# Changing an antibody against a cytochrome P460 domain-containing protein

The target is a bacterial cytochrome P460 domain-containing protein: MMRGSRLLTLLGGTLLALSTLPLRPTPAADPVPYPKGYRQWTHIKSMVIQPGHPLFEAFGGIHHIYANPKALTAYQKGAPFPDGSVIVFDLLEAKAEDGALVEGARKVVGVMVKDRRRYASTGGWGFEGFKGDTQERVVQDMNQCFGCHMSAKDTDYVFSRYRP

Starting antibody Fv, numbered sequentially along each chain: VH: EVQLQQSGAELVKPGSSVKISCKTSGDTYTDYSINWVKQSHGKSLEWIGNIYTKKGLTRYNQKFKGKATLTVDKSSSTAYIQLNSLTSEDSAVYYCARSYVGIFFGINNPFDYWGQGTTLTVSS VL: DIVMTQSPASLSASVGDTVTITCRASEFIYTPITWYQQKQGGSPQLLVYAGSIHSDAVPSRFSGSGSGTQFSLKINRLQPEDFGTYYCQHTLSRPLAFGGGTKLEIK

In silico complex, binder last:
């Protein structure tokens, strides 16, 4: 008597066809990691966004741009950014004190990571933001970030420039 | 599948109040706002305001302050709009619509899912 | 308040035509805009967001473009299901505002 597995194998011609039909998992994009140690990377530039600026509600305050070594190389050469480039947008409150603007509490740590395979749908960039000092993720749809960054396509979707 | 289910049509007298509900189902993600939109006679859409469902924080179009009150019942995932002192000019279709909330991106987020609409008729 | 002005208010076209709908902001918009489609008897549905990103299942024949104060939605090779009303929206500042709509009808 043939083994029970061989009887299943005889029916398996149809089962094998069904099991080989397109069962394609849709891989989720890997989350952008928190940029540990970014305060030790190269500072690229700062900007203060004050009341009256159209982006004040979203990005008001003092922000600092940091770049890891791979990203720095691209900043110096004028893009494009190689895979593994990481750019950090460190946004803090701006407080007026005696004619100065001083840093207040951290609002968000924004991160861009270049990986052309993983983030093909968003220009090769993954986007994330971490709330304050909590590392709580705040980006729900990278396309929202990319929608604005598309205006910088000519500089590989990066708004900031390196000032030597 | 995310669905926004609104309460049924309302026929009311001038001067009264009405409360329209919008229940969200089918989504495990809870960090969103419910927006309310008025459409008069199949014409342009007017944003009334929104409510951040997690914390109940409201934002209003100044035009609708005093007319509309937005609330949420977190336990049932149901948002409400109450319309007061109704006149014939309040007759319209009222929609609820979801948007993601992010500290950065709340004002640039699309309304990705819409309720079926609730027709309000205020008859003299 | 930012006002969105759509044109044309209505448009007659045949299946297979290419049409363009425009939307003008009263002030410079630093961010992209959103487009919605409302078929007769239905709710508005998300069509294009972040300027040119399609929502799920939206055909590639729809394309959004523009920046600043002038934006467009182009529909290539119109299909019978494309007839309806189209709305632009900004979400830059409160109040959020929609354009007045463009009704696309069968010629």
């Amino acid at each position: 008597m043939m083994r029970g597995s061989r009887l299943l194998t005889l029916l398996g011609g149809t089962l094998l066809a069904l099991s080989t039909l397109p069962l394609r998992p849709t891989p989720a994009a890997d989350p952008v990691p928190y940029p540990k140690g970014y305060r030790q990377w190269t500072h690229i530039k700062s900007m203060v966004i004050q009341p009256g600026h159209p982006l004040f509600e979203a990005f008001g305050g003092i922000h600092h741009i940091y770049a890891n070594p791979k990203a720095l190389t691209a900043y110096q050469k004028g893009a494009p950014f190689p895979d593994g480039s990481v750019i950090v947008f460190d946004l803090l409150e701006a407080k007026a004190e005696d004619g100065a603007l001083v840093e207040g509490a951290r609002k968000v740590v924004g991160v861009m990571v270049k990986d052309r395979r993983r983030y093909a749908s968003t220009g090769g960039w993954g986007f994330e933001g971490f709330k304050g000092d909590t590392q709580e993720r705040v980006v729900q749809d990278m396309n929202q970030c990319f929608g604005c960054h598309m205006s910088a396509k000519d500089t590989d979707y990066v708004f900031s420039r390196y000032r030597p | 599948e995310v669905q926004l289910q609104q309460s049924g049509a309302e026929l009311v007298k001038p001067g009264s109040s009405v409360k329209i509900s919008c229940k969200t189902s089918g989504d495990t993600y809870t960090d969103y706002s419910i927006n309310w939109v008025k459409q008069s006679h199949g014409k342009s859409l007017e944003w009334i305001g929104n409510i951040y469902t997690k914390k109940g924080l409201t934002r209003y179009n100044q035009k609708f302050k005093g007319k509309a009150t937005l609330t949420v019942d977190k336990s049932s995932s149901t948002a409400y709009i109450q319309l007061n002192s109704l006149t014939s000019e309040d007759s319209a279709v009222y929609y609820c619509a979801r948007s993601y909330v992010g500290i950065f991106f709340g004002i640039n987020n699309p309304f990705d899912y819409w309720g079926q609409g609730t027709t309000l008729t205020v008859s003299s | 308040d930012i006002v969105m002005t759509q044109s044309p208010a209505s448009l007659s076209a045949s299946v297979g035509d290419t049409v363009t709908i425009t939307c003008r902001a009263s002030e410079f918009i630093y961010t992209p805009i959103t487009w919605y489609q409302q078929k007769q008897g239905g709710s508005p549905q998300l069509l294009v967001y972040a300027g040119s990103i399609h929502s799920d299942a939206v055909p590639s024949r729809f394309s959004g473009s523009g920046s600043g104060t002038q934006f467009s939605l182009k529909i290539n090779r119109l299909q019978p299901e494309d007839f309806g009303t189209y709305y632009c929206q900004h979400t830059l500042s409160r109040p959020l505002a929609f354009g007045g709509g463009t009704k696309l009808e069968i010629k």

All structures here are computed models, and the binding outcomes are predictions drawn from them rather than measurements.

## Heavy G106D + light T31G + I53F + H54L

Problem: How does this mutant stack up against the starting antibody?

Solution: Ahead in predicted binding, so it becomes the parent sequence. Light Phe53 keeps isoleucine's contact with target Asn143 and adds target Phe146, plausibly a favorable aromatic pairing. Light Gly31 gives up most of threonine's contact with target Cys148. Heavy 106 and light 54 make no lasting contact before or after. This mutant alone cannot apportion the credit.

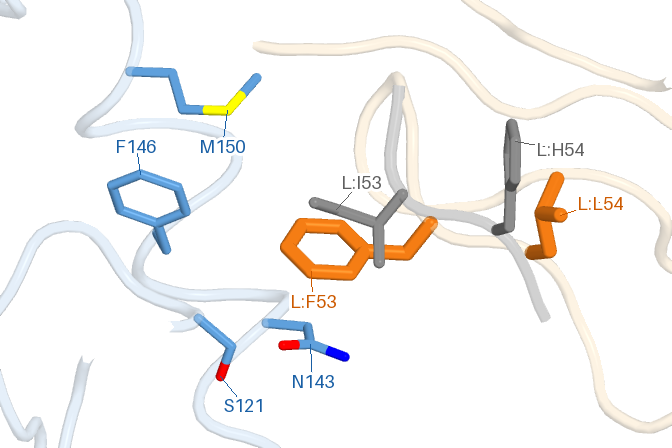
Light I53F + H54L, old side chains gray and new orange, with target Ser121, Asn143, Phe146 and Met150 in blue. Dashes in these pictures mark polar contacts in a single prediction; some don't hold up in repeat predictions, and the text doesn't count them.

## Heavy V101S

Problem: What would you expect from heavy V101S?

Solution: Expect roughly unchanged binding; the parent sequence stays. Valine only grazes target Gln140, so serine probably forfeits little by losing that contact, although the antibody shifts.

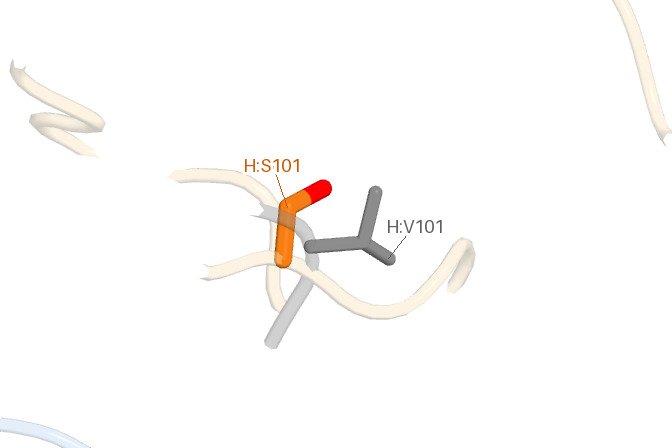
Heavy V101S, with no target residue near enough to draw.

## Heavy Y100V + V101P + F105M + light G31P

Problem: What is the expected affinity change for this mutant?

Solution: A predicted decrease, so these changes are dropped. Heavy Tyr100 rests against target Gln140, which the shorter valine hardly reaches. Light Pro31 gains packing against target Cys148, but the antibody shifts. Two new prolines may constrain the loops, though no single change can be blamed.

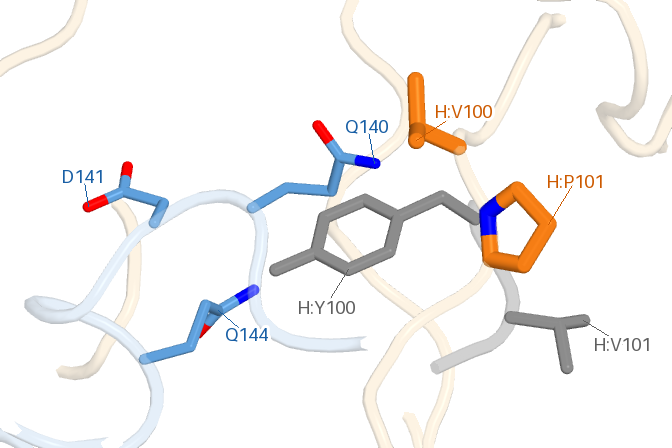
Heavy Y100V + V101P with target Gln140, Asp141 and Gln144.

## Heavy I107S

Problem: Could heavy I107S weaken the interaction?

Solution: Unlikely; predicted binding stays similar, and the parent sequence stands. Isoleucine lies against target Glu57, while serine just brushes Glu57 and Ala58. A hydrophobic contact with a charged residue may be worth little.

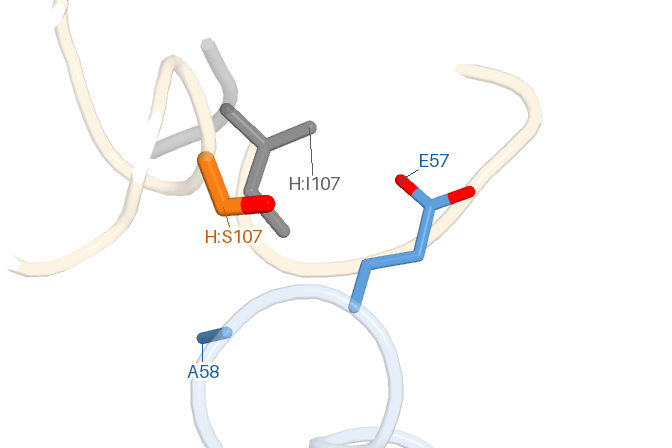
Heavy I107S with target Glu57 and Ala58.

## Heavy I103T + light Y49H + F53H + S93R

Problem: How does this mutant compare with the parent sequence?

Solution: Far behind in predicted binding, and it is discarded. It cannot be placed reliably on the target, leaving only the old contacts as clues. Heavy Ile103 sits against target Val108, Val138 and Val139, a greasy patch probably less suited to threonine. Light Tyr49 hydrogen-bonds to target Asp141 and Asn143, and light Phe53 meets target Phe146, roles histidine may fill poorly. Light Ser93 only skims target Pro54. Any of the changes could contribute.

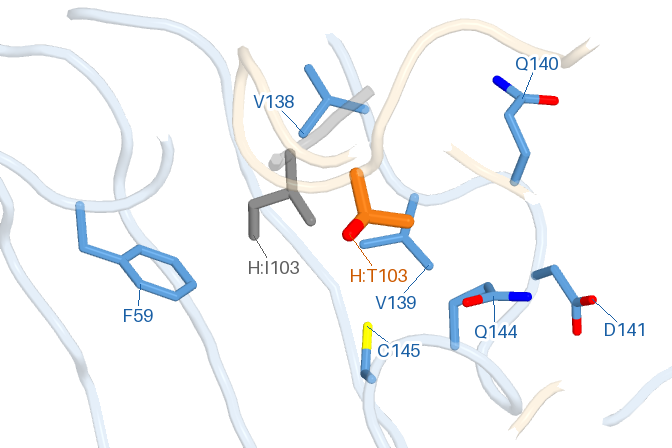
Heavy I103T with target residues including Phe59, Val138 and Val139.

## Heavy T53P

Problem: What should happen if heavy T53P is applied?

Solution: Expect about the same binding, so threonine stays. Neither residue holds a contact with the target from this CDR-H2 position, which may explain the tolerance.

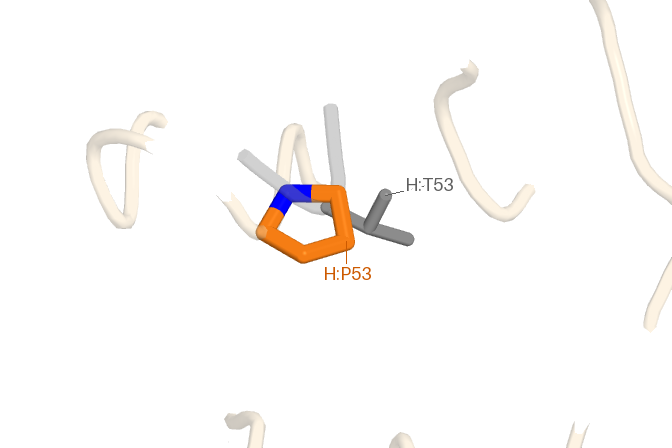
Heavy T53P, with no target residue within drawing range.

## Light A50L

Problem: How is affinity expected to change with light A50L?

Solution: It is predicted to fall, so alanine stays. Alanine touches target Gln144, and leucine reaches Asn143 as well. However, the antibody shifts, and heavy Tyr100, Ile103 and Ile107 lose their packing against target Gln140, Val139 and Glu57, respectively. Despite new contacts with Glu57, the added bulk seems to cost more than it earns.

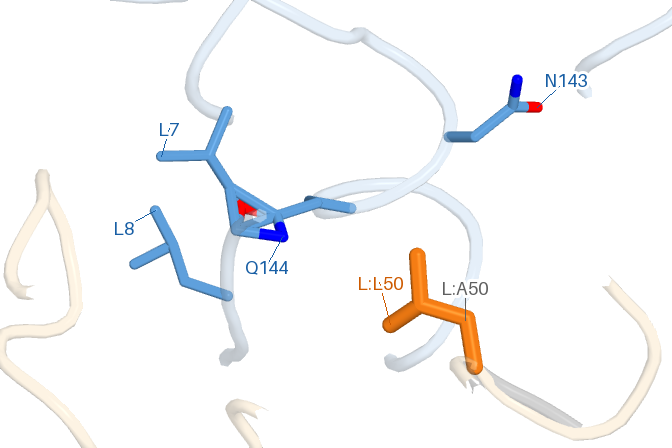
Light A50L, the old binder overlaid on the new pose, with target Leu7, Leu8, Asn143 and Gln144.

## Light S93N

Problem: Could light S93N weaken binding?

Solution: Probably not; the prediction is similar, and serine is retained. The antibody shifts, but both small polar residues merely graze target Pro54.

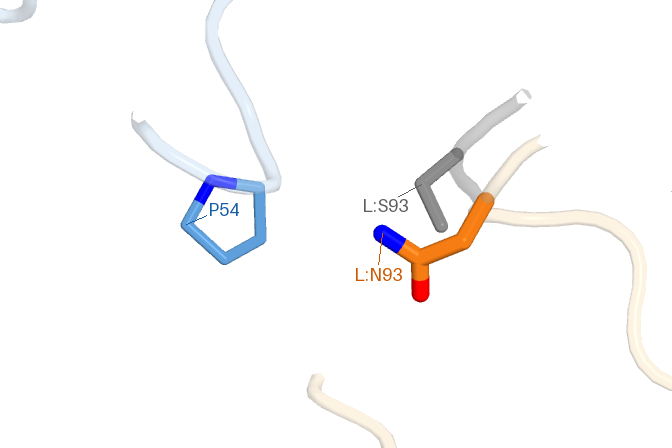
Light S93N with target Pro54.

## Heavy I107V

Problem: How does heavy I107V stack up against the parent sequence?

Solution: Roughly level in predicted binding, so isoleucine stays. Valine keeps the contact with target Glu57 and adds Ala58. Together with the serine mutant, this suggests an undemanding position in this parent sequence.

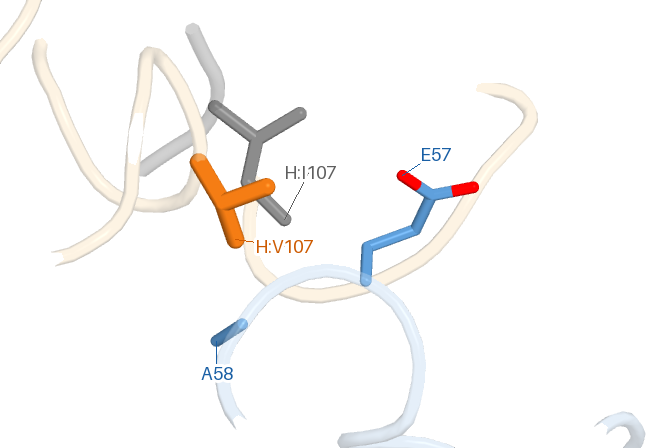
Heavy I107V with target Glu57 and Ala58.

## Light L54H

Problem: What would you expect from restoring histidine with light L54H?

Solution: Expect much weaker binding; leucine stays. The mutant yields no dependable complex, yet light Leu54 has no lasting target contact, so contacts do not explain the loss. The reversal does suggest that leucine matters in this parent sequence, perhaps by supporting CDR-L2.

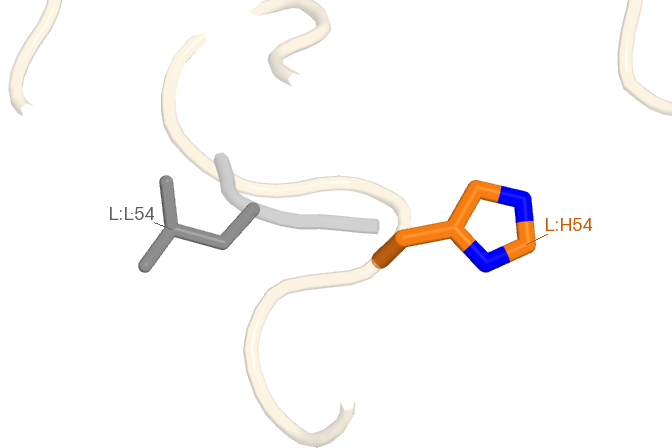
Light L54H, overlaid on the earlier design's pose, with no target residue near enough to draw.

## Light Y49L

Problem: What is the expected affinity change for light Y49L?

Solution: A large predicted decrease, so tyrosine stays. This framework tyrosine hydrogen-bonds to target Asp141 and Asn143 and leans on the latter. Leucine has neither ring nor hydroxyl, which may be why no convincing complex emerges.

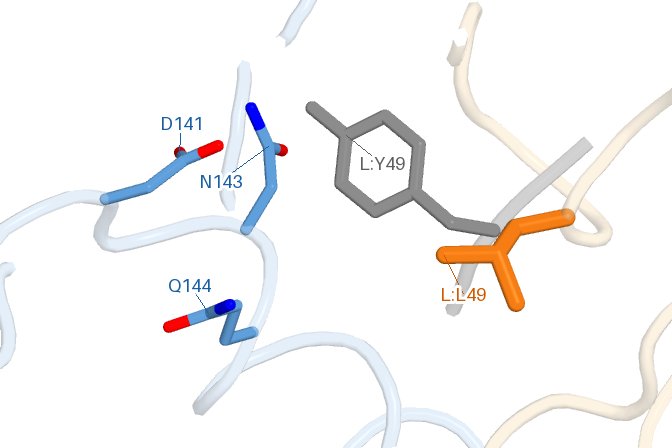
Light Y49L with target Asp141, Asn143 and Gln144.

## Heavy Y100M

Problem: Could heavy Y100M weaken the interaction?

Solution: Unlikely; modelled binding is similar, and the parent sequence stands. Methionine loses most of tyrosine's contact with target Gln140, while heavy Tyr29 gains a hydrogen bond there. The earlier mutant containing heavy Y100V makes the same trade, so its setback may have another cause.

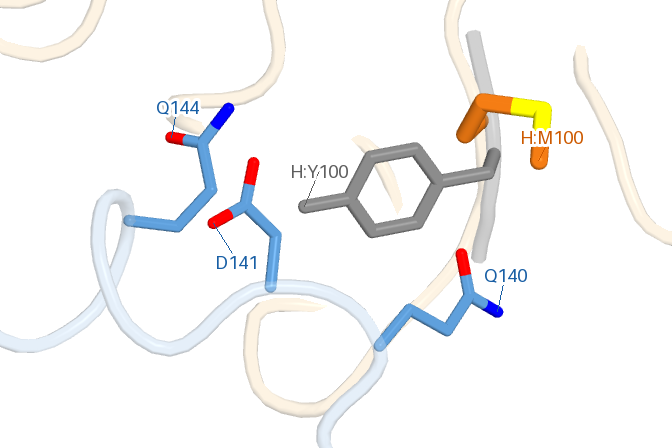
Heavy Y100M with target Gln140, Asp141 and Gln144.

## Heavy G102F

Problem: Where does heavy G102F stand against the parent sequence?

Solution: About level in the prediction, so glycine stays. Phenylalanine settles against target Val138 and Val139, where glycine only brushes Val138. Meanwhile heavy Ile103 loses target Val139, and heavy Phe104 loses target Ala58 and Phe59. Gains and losses apparently cancel.

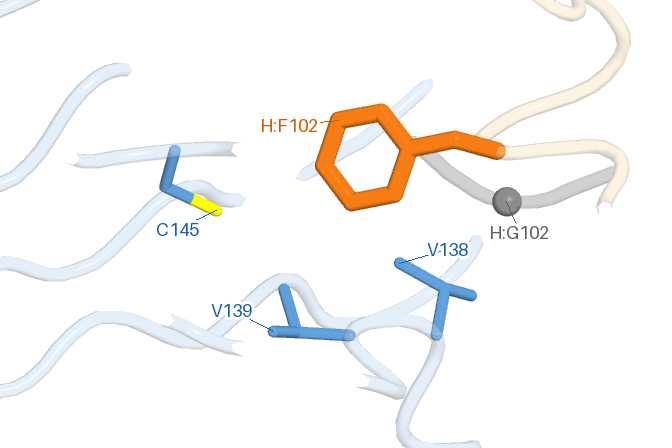
Heavy G102F with target Val138, Val139 and Cys145.

## Light P32N

Problem: What would you expect if light P32N were applied?

Solution: Expect stronger binding, probably; this becomes the parent sequence. Proline presses against target Gly147 and Cys148, which asparagine scarcely touches. As the antibody shifts, light Tyr30 trades target Pro54 for Cys148, light Phe28 meets target Ser151, and heavy Asn109 hydrogen-bonds to target Gln144, though some heavy-chain packing is lost. Removing the rigid proline may let CDR-L1 fit the target helix better.

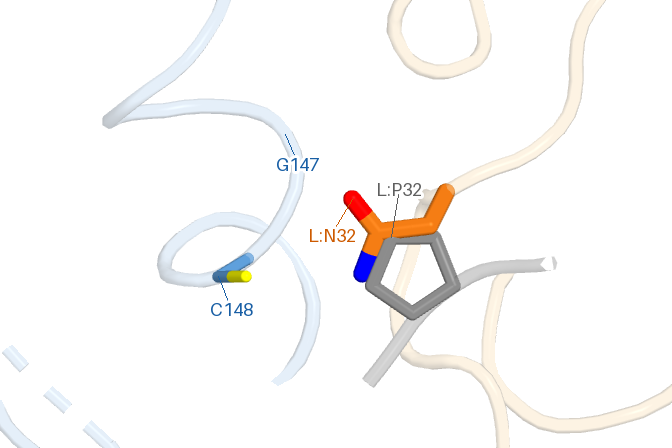
Light P32N with target Gly147 and Cys148.

## Light Y49F

Problem: What affinity change is expected for light Y49F?

Solution: A large predicted drop, so the change is rejected. Tyrosine hydrogen-bonds to target Asp141 and Asn143, whereas the mutant finds no reliable placement. Phenylalanine lacks only the hydroxyl, so this result and the leucine mutant both point to those bonds as an anchor.

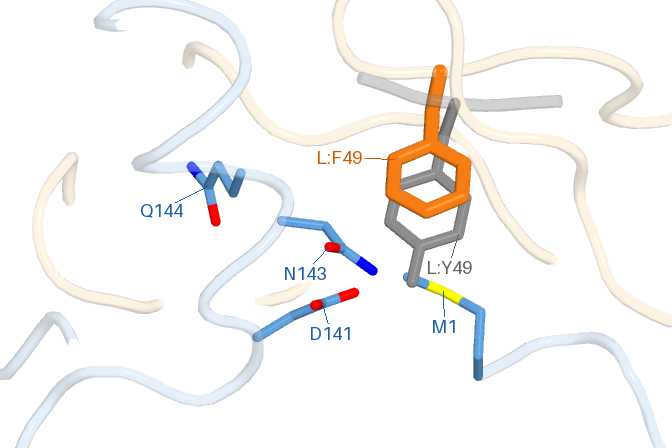
Light Y49F with target Met1, Asp141, Asn143 and Gln144.

## Heavy V101N

Problem: Could heavy V101N weaken the interaction?

Solution: Unlikely; it is predicted to strengthen it, and the change is kept. In this parent sequence, heavy Val101 makes a backbone hydrogen bond to target Gln140; asparagine holds no target contact. The antibody shifts, bringing heavy Ile107 against target Ala58 and Phe59 and giving heavy Asn108 a backbone hydrogen bond to target Gln144. The benefit looks indirect, perhaps through CDR-H3 shape. Serine is neutral here in an earlier parent sequence, so polarity alone may not suffice.

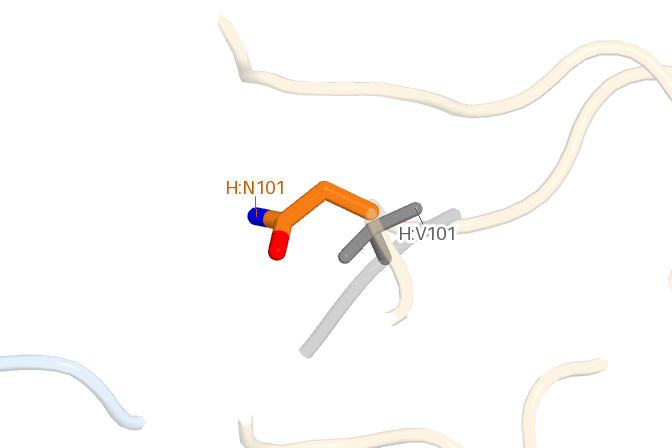
Heavy V101N, with no target residue close enough to show.

## What this target wants from a binder

The best design carries heavy V101N + G106D and light T31G + P32N + I53F + H54L: VH: EVQLQQSGAELVKPGSSVKISCKTSGDTYTDYSINWVKQSHGKSLEWIGNIYTKKGLTRYNQKFKGKATLTVDKSSSTAYIQLNSLTSEDSAVYYCARSYNGIFFDINNPFDYWGQGTTLTVSS VL: DIVMTQSPASLSASVGDTVTITCRASEFIYGNITWYQQKQGGSPQLLVYAGSFLSDAVPSRFSGSGSGTQFSLKINRLQPEDFGTYYCQHTLSRPLAFGGGTKLEIK

It is predicted to bind far better than the starting antibody, with moderate confidence in the modelled interface.

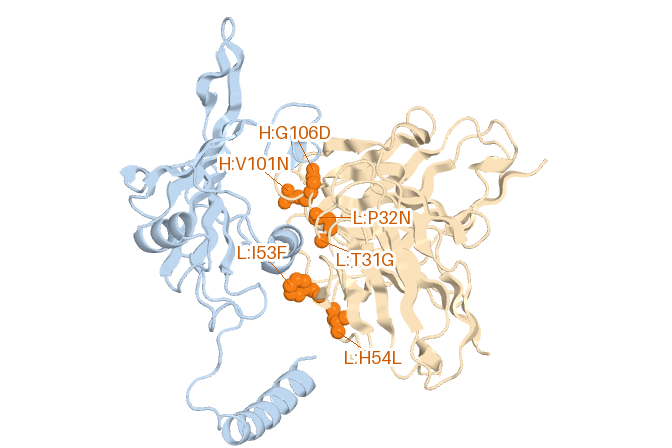
The final complex, target pale blue and binder pale orange, with side chains that differ from the start as orange spheres.

The predictions favor a light chain that follows the target from Asp141 to Ser151. Light 49 needs tyrosine's hydroxyl for target Asp141 and Asn143. Other aromatics supply packing: light Phe53 against target Asn143 and Phe146, light Phe28 against target Ser151, and light Tyr30 against target Cys148, Ser151 and Phe159. Light Gly31 forms a backbone hydrogen bond with target Gly147.

Heavy Ile107 covers hydrophobic target Leu55, Ala58 and Phe59, heavy Asn108 hydrogen-bonds to target Gln144, and heavy Tyr100 meets target Gln140. Heavy Arg59 and light Arg94 form salt bridges with target Glu57, although neither is tested by a change. Heavy Asp106 puts a like charge near that glutamate and has no demonstrated benefit of its own.

The predictions also favor light Asn32, light Leu54 and heavy Asn101, despite little or no direct contact. They disfavor losing the hydroxyl at light 49, enlarging light Ala50 to leucine, and returning histidine to light 54.